# Antibody mutations at an interface with methionine--tRNA ligase

The target is methionine--tRNA ligase: MGTPLIDISYFEKLDIRVGKVLSAEKVTGSRKLLRLIVDIGNEERQLIAGVAEYYEPKDLIGKYVVVLANLKPKRIMGLESKGMILAADASGVPVLLTVDKEVPPGSRVK

The starting antibody Fv, with its heavy chain (HC) and light chain (LC) each numbered sequentially: VH: QVQLQESGPGLVKPSQTLSLTCSFSGFSLTGTFAEYGWIRQPSGKGLEWLAHIWGFDVEVYNPSLKSRLTISKDTSKNQVSLKITSVTAADTAVYFCAHDGDDGNGFEYWGQGTLVTVSS VL: DIQMTQSTSSLSASVGDRVTITCRASQSIDKYLNWYQQKPGKAVKLLIYYASELQSGVPSRFSGSGSGTDYTLTISSLQQEDFATYFCQQAYDSAFTFGQGTKLEIK

Here is the predicted structure of the unmutated complex.
């Protein structure tokens, strides 16, 4: 069966923004995690992302990403993650979402 | 429904290795940011966290016991295991496995616990 | 190691009472604090996470509060089924620690 239908009001609860990666580094003790600092318009946000096997830190700096900004914080390997970066799941390989034209960091996704 | 079930030896002699297994039903061990942990409780005492393993396969150990502990995860069997080497009477306790899902809400699911007694 | 201290090891109370259980961390843990309930013969139950968030399926008479080093669990109107031992646990550090527990007993 398919995914249950939802009302648009459920989607409107999500705070999804375009962010710009300011810094990226590998998390000590893990081959799979990157620590990112992302400009989401009104602040610079720390995010932990499970994409290190597919993206080098240097290649992410300056890139635009899509951020779900209103997730409850989680501490991962002693590091706080205040949201998540969105990616397409290509048969278990995460492919990051971005914008096809430059927009200001913090631009809302609707 | 998610269920966790501990399996252990009941009785272990001093200096031997204690091996515990937690079997999961109702879901797969596939969450990248999930945690699978072991906690113990000596009779009449509080809870002591021993170790957990992340879905991304990094192991974290209680520093006071680290040299004696090994945690592992076998996704094909839907199991998480703990070994404790060189046991003494101080290792007598009820042993619980527990699970924190990708949402990070703390240990939401616990097994009922299994008693392990270390005695000659 | 972050020490978690529950200064009261046991409390006596009556059904209908308002009960407060406290927990102090040896350093700031930024609300990365969980509360658990333990009853004999039952699985341990998560009540509160991130200091104040009510776990799904937990009655609304349970609430949590606090920040920094000082945290509380409150039961607004004690029920018969609430007599149990309550543990706080910090999730700030990679190495988790629990408080010693507070046993809530019938008066």

All structures and effects on binding here are computed estimates, untested by experiment.

## The loops around target K72 to E80

Q: Does HC E35W with LC Y32W/S94A strengthen the binder's hold on the target?

A: Yes, predicted binding strengthens, and this mutant becomes the parent, the design on which further mutations are made. LC W32 lies against target P73, K74, R75 and E80 as the tyrosine did, but gives up a hydrogen bond to E80. LC A94 settles against target M77, which the serine only grazed. HC position 35 has no lasting target contact before or after.

Nearby, HC F33 trades packing on target L33 for K74 and M84, HC F56 leaves target M77, and HC D57 exchanges its salt bridge to target K32 for a backbone hydrogen bond. Added nonpolar surface may outweigh the lost polar bonds, though no single mutation can take the credit.

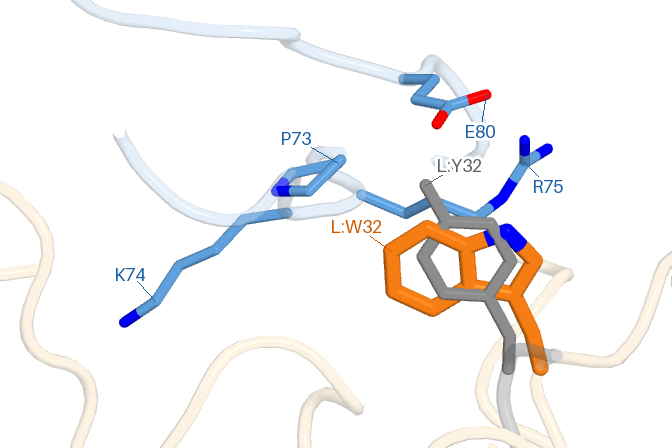
LC Y32W beside target P73, K74, R75 and E80, with the old side chain gray, the new one orange and target residues blue. Throughout, dashed lines are the polar contacts of just the one model drawn; the text goes by what most predictions agree on, which may be fewer bonds.

Q: What is the verdict on HC D103L with LC D93L: a help, a hindrance or neither?

A: A large hindrance to predicted binding. HC D103 rests against target K72, which the leucine hardly reaches, and LC L93 loses the aspartate's faint contact with target G78. A short acidic side chain probably suits that lysine better than a hydrocarbon does, although either mutation could be responsible.

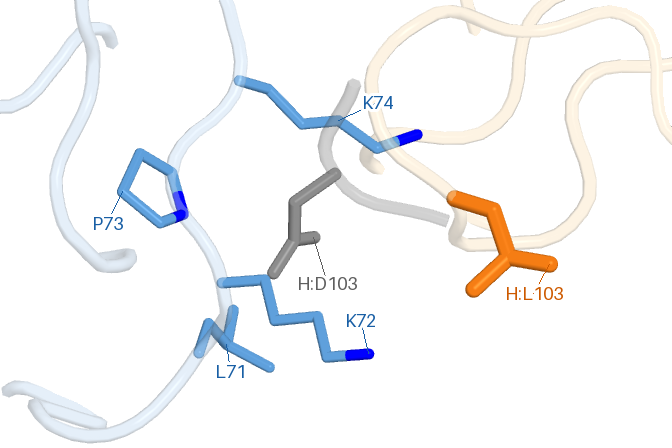
HC D103L beside target L71, K72, P73 and K74.

Q: With HC N105R and LC W32E/A91L, would the binder hold the target more firmly?

A: No, far less firmly, according to the prediction. In the parent, all three positions meet target R75: HC N105 hydrogen-bonds to its backbone, LC W32 packs against it and LC A91 brushes it. The mutant cannot be placed reliably, so its contacts are unknown. Two bulkier residues may crowd the site, while the glutamate removes a broad ring and could repel target E80.

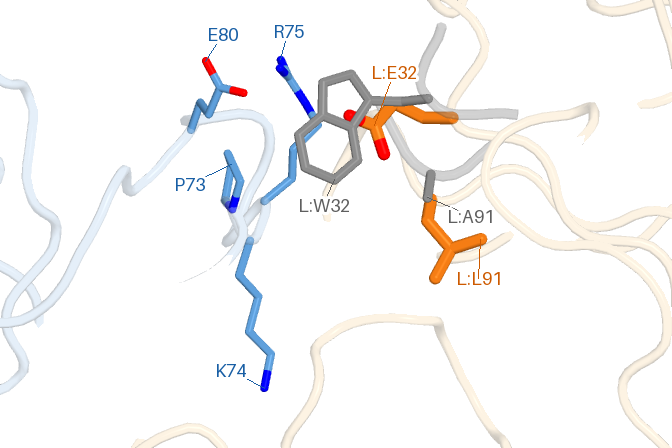
LC W32E/A91L beside target P73, K74, R75 and E80.

Q: How does HC F33Y with LC Y92L fare compared with the parent?

A: It is predicted to fare worse. HC Y33 adds a hydrogen bond to the backbone of target I48 and stays against target I76 and M84. It stops packing on target K74, though their backbone bond survives. LC L92 keeps both the tyrosine's packing and its backbone bond with target R75. Burying a hydroxyl or losing an aromatic face may cost more than the new bond returns.

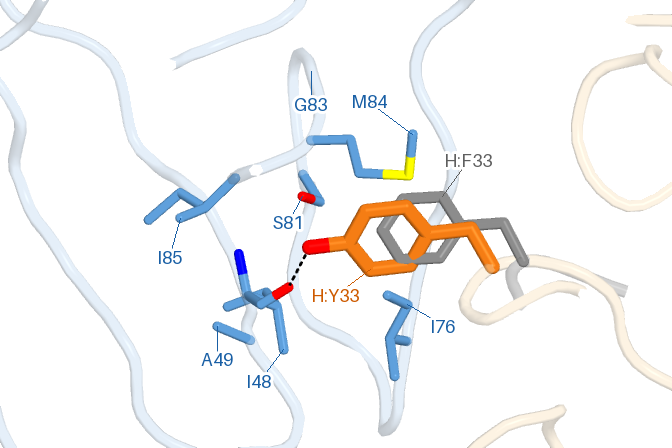
HC F33Y among target residues including I48, I76 and M84.

Q: Should HC D103Y with LC Y49R be avoided?

A: Yes, modelled binding drops. HC Y103 extends the aspartate's packing from target K72 to K74 as well, while LC R49 loses a marginal contact with K72. HC E59 gains a salt bridge to target K32, but target K74 loses its salt bridge to HC D100 and its backbone bond to HC F33. Removing an acid and adding a base plausibly suits this lysine-bearing stretch poorly.

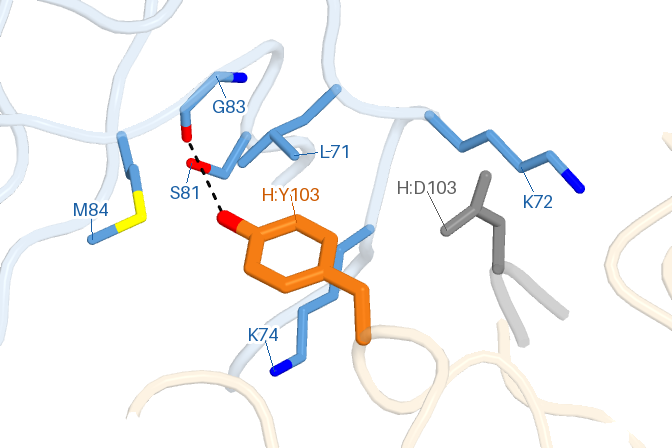
HC D103Y near target K72, K74 and M84, with the parent laid onto the mutant's pose.

## HC CDR2 and LC CDR3

Q: Does HC F56D with LC Y92Q/A94Y impair binding?

A: Yes, predicted binding is severely impaired. The binder shifts, and HC position 56 leaves the hydrophobic target residues L33 and I76 for the polar S30, R31 and K32. LC Q92 retains only the backbone bond to target R75, LC Y94 loses the alanine's contact with target M77, and HC F33 lets go of target K74 and M84. The new hydrogen bonds from HC D56 seem a poor exchange for these losses.

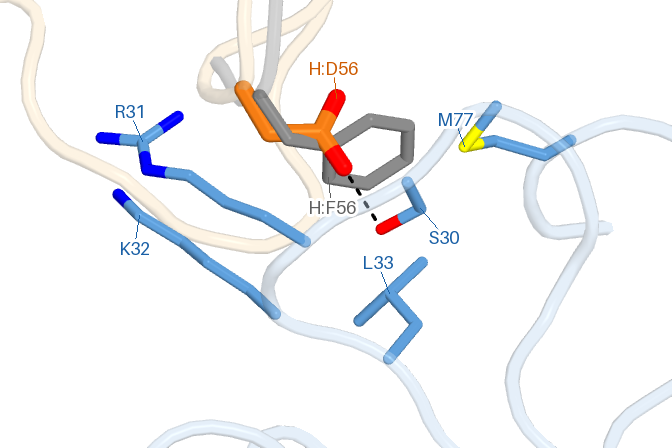
HC F56D near target S30, R31, K32 and L33, with the parent laid onto the mutant's pose.

Q: Does HC V58Y with LC W32A/Y92D tighten the hold on the target?

A: No, computed binding gets much weaker, and no dependable arrangement of the complex emerges. In the parent, HC V58 sits against target K32 and L33, while LC W32 and Y92 both lean on target R75. Stripping away both rings is a likely cause, although the larger residue at HC 58 may also fit badly.

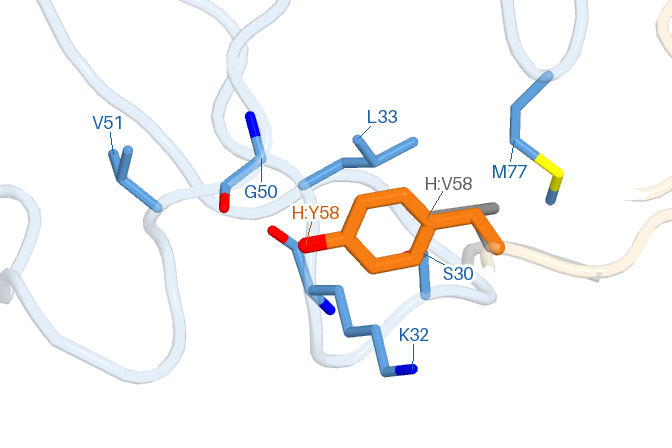
HC V58Y near target K32, L33 and M77, with the mutant laid onto the parent's pose.

Q: Is HC V58M/D103E with LC D93H a help, a hindrance or neither?

A: A major hindrance, the prediction says. The parent's HC V58 touches target K32 and L33, HC D103 meets target K72, and LC D93 skims target G78. The mutant's placement is too uncertain for contacts to explain the drop. Keeping a negative charge at HC 103 is evidently not enough in this combination.

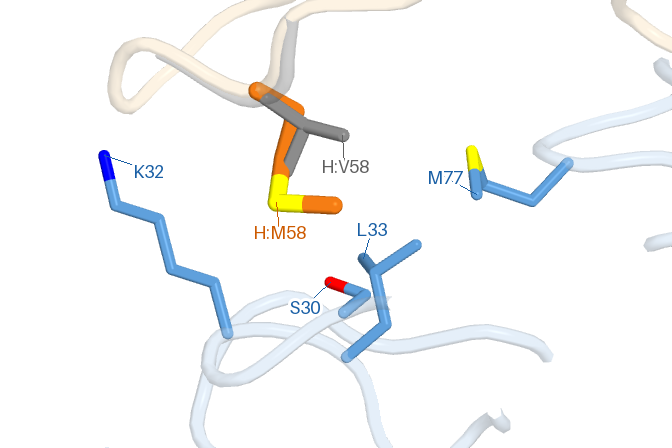
HC V58M near target S30, K32, L33 and M77, with the mutant laid onto the parent's pose.

Q: Would HC W54F with LC D93G give a firmer hold?

A: Yes, the modelled hold is firmer, and this mutant becomes the parent. The smaller HC F54 keeps the tryptophan's contact with target I76 but releases K74, while LC G93 still only skims target G78.

The binder also repositions. HC W35 now packs against target K74 and I76, which HC F33 gives up, and HC F56 reaches target D89. A smaller ring and a more flexible glycine may permit this seating, but their contributions cannot be separated.

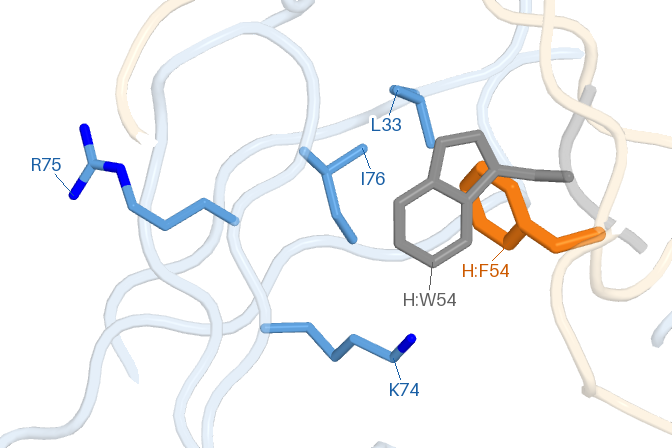
HC W54F beside target L33, K74, R75 and I76.

## The side chains facing target K74, I76 and D89 to P94

Q: How does HC W35E/F56M compare with this parent?

A: It fares worse in the prediction. HC E35, the starting residue, forms a salt bridge with target K74 but lacks the tryptophan's contact with I76. HC F56 lay across target D89, G92, V93 and P94, whereas the methionine merely grazes target L33, G50 and I76. The salt bridge from HC D103 to target K72 also breaks. The new charge pair apparently cannot cover these losses.

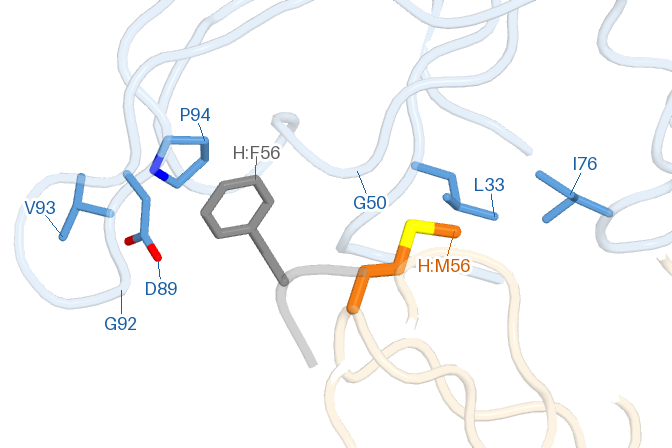
HC F56M with target L33, G50, I76, D89, G92, V93 and P94.

Q: Is HC W35R/F56Y a combination to avoid?

A: Yes, binding is expected to drop. HC R35 hydrogen-bonds to the backbone of target R75 instead of packing on K74 and I76. HC Y56 leaves the patch around target P94 for L33 and G50. The salt bridges from HC D100 and D103 to target K74 and K72 disappear, perhaps because the arginine brings competing positive charge.

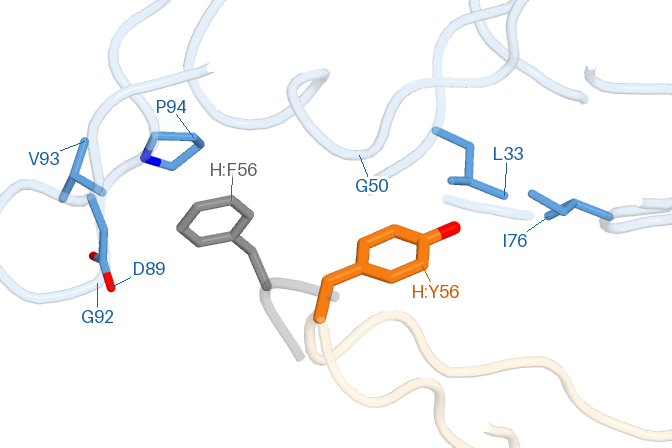
HC F56Y with target L33, G50, I76, D89, G92, V93 and P94.

Q: Does HC D100S with LC F96H impair binding?

A: Yes, computed binding suffers. Serine cannot keep the aspartate's salt bridge to target K74, and LC H96 loses the phenylalanine's light touch on target R75. The binder shifts, drawing HC W35 off target K74 and HC F56 off target D89 and G92. That salt bridge may help anchor the arrangement, though this mutant does not isolate it.

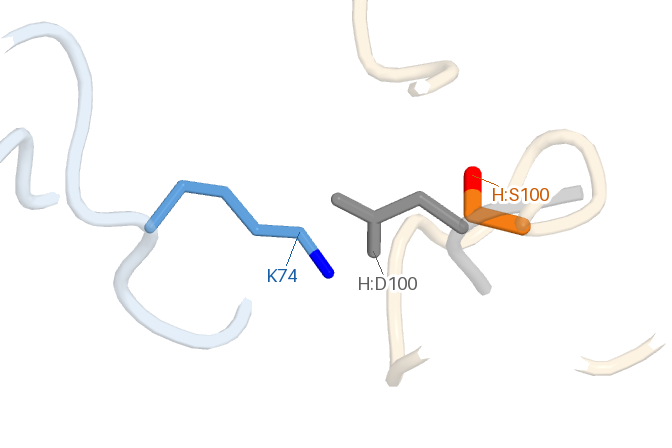
HC D100S beside target K74.

Q: Does HC W35M with LC W32Y strengthen binding?

A: No, predicted binding weakens. HC M35 makes no lasting contact where the tryptophan met target K74 and I76. LC Y32 regains its hydrogen bond to target E80, but its packing narrows to R75. HC F56 also slips off target D89, G92 and V93. Broad ring contact again appears more valuable than an added polar bond.

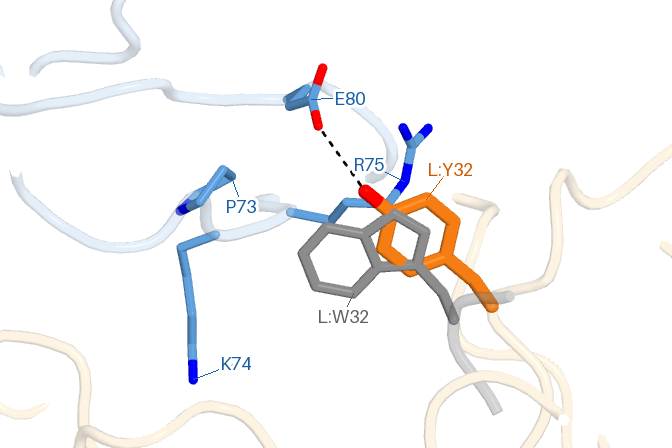
LC W32Y beside target P73, K74, R75 and E80.

Q: Does HC T32A/F56M with LC F96Y help, hinder or do neither?

A: It hinders modelled binding. HC A32 gains a contact with target M84 that the threonine lacked, and LC Y96 turns a faint touch on target R75 into a hydrogen bond to its backbone. HC M56 keeps target D89 and P94 but loses G92 and V93. That thinner coverage may matter, but the contacts do not clearly explain the result.

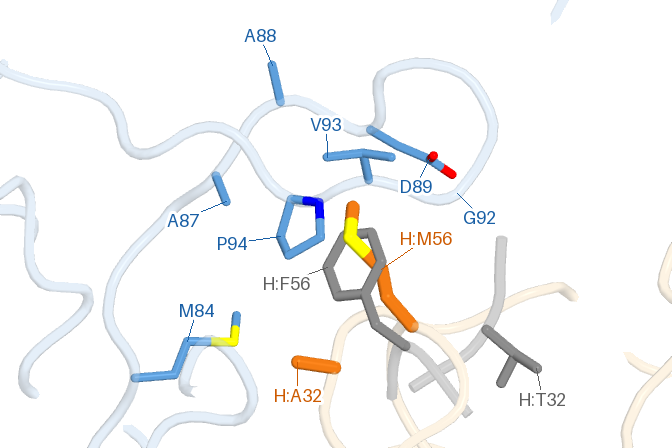
HC T32A/F56M near target residues including M84, D89, G92, V93 and P94.

Q: With HC W35M/F56M and LC F96Y, would the binder hold on more firmly?

A: No, it is predicted to hold about as firmly as before, and the parent is kept. HC M35 loses target K74 and I76, but HC F33 takes up both again. HC M56 moves from the patch around target P94 to L33 and I76, and LC Y96, like the phenylalanine, only brushes target R75. Alternative hydrophobic packing seems to compensate, suggesting that neither HC W35 nor F56 is indispensable.

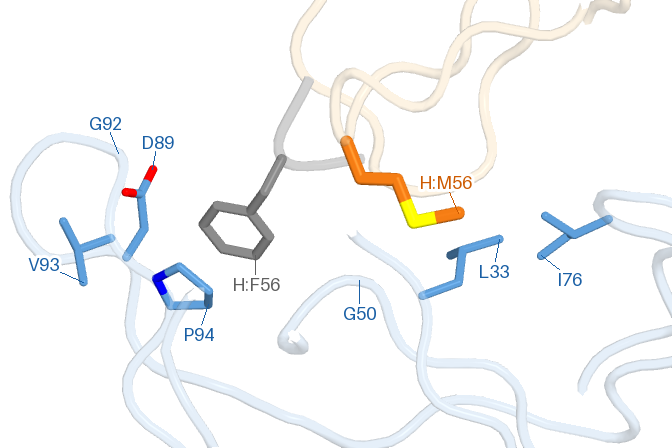
HC F56M shown with target L33, G50, I76, D89, G92, V93 and P94.

Q: How does HC F54N/F56V/V60Y fare against the parent?

A: It fares far worse in the prediction. HC N54 loses the ring's contact with target I76, and HC V56 leaves the patch around target P94, scarcely reaching target K32 instead. HC Y60 rests on target M77 as the valine did. HC W35 also loses target K74, and HC D103 its salt bridge to target K72. Removing both CDR2 phenylalanines probably leaves too little hydrophobic contact.

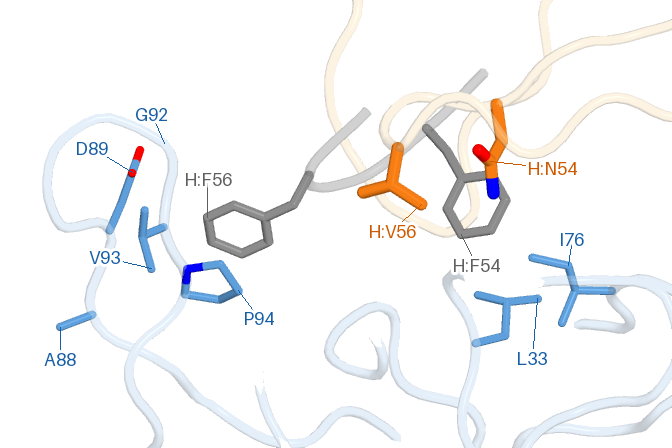
HC F54N/F56V near target residues including L33, I76, D89 and P94.

## The whole interface

The best design carries HC E35W/W54F and LC Y32W/D93G/S94A, and it is predicted to bind far better than the starting antibody.

Its sequence: VH: QVQLQESGPGLVKPSQTLSLTCSFSGFSLTGTFAWYGWIRQPSGKGLEWLAHIFGFDVEVYNPSLKSRLTISKDTSKNQVSLKITSVTAADTAVYFCAHDGDDGNGFEYWGQGTLVTVSS VL: DIQMTQSTSSLSASVGDRVTITCRASQSIDKWLNWYQQKPGKAVKLLIYYASELQSGVPSRFSGSGSGTDYTLTISSLQQEDFATYFCQQAYGAAFTFGQGTKLEIK

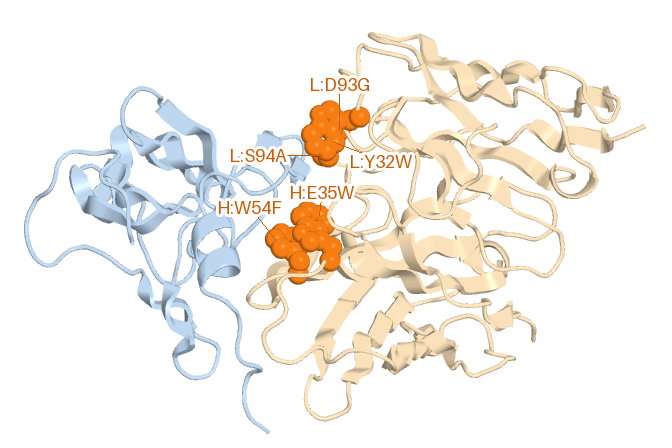
The whole final complex, with the target pale blue, the binder pale orange and the side chains that differ from the start as orange spheres.

The predictions favor acidic side chains opposite the target's lysines: HC D100 for K74, HC D103 for K72 and HC E59 for K32. Hydrogen bonds involving the backbone support these, linking HC G101 to target K74, and HC N105 and LC Y92 to target R75.

They also favor aromatic packing, with LC W32 across target P73, K74, R75 and E80, LC Y92 on target R75, HC W35 and F54 on target I76, and HC F56 on target D89 and G92 to P94. Methionines at HC 35 and 56 match the rings only in the mutant that combines both with LC Y96. Small nonpolar residues complete the fit: HC V58 on target K32 and L33, and HC V60 and LC A94 on target M77, with glycine at LC 93.

Because every mutant combines mutations, these preferences are inferences. The predictions argue against swapping the contacting rings for small or polar residues, removing acids or adding arginines near target K72 and K74, and giving up broad packing to gain a hydrogen bond or salt bridge.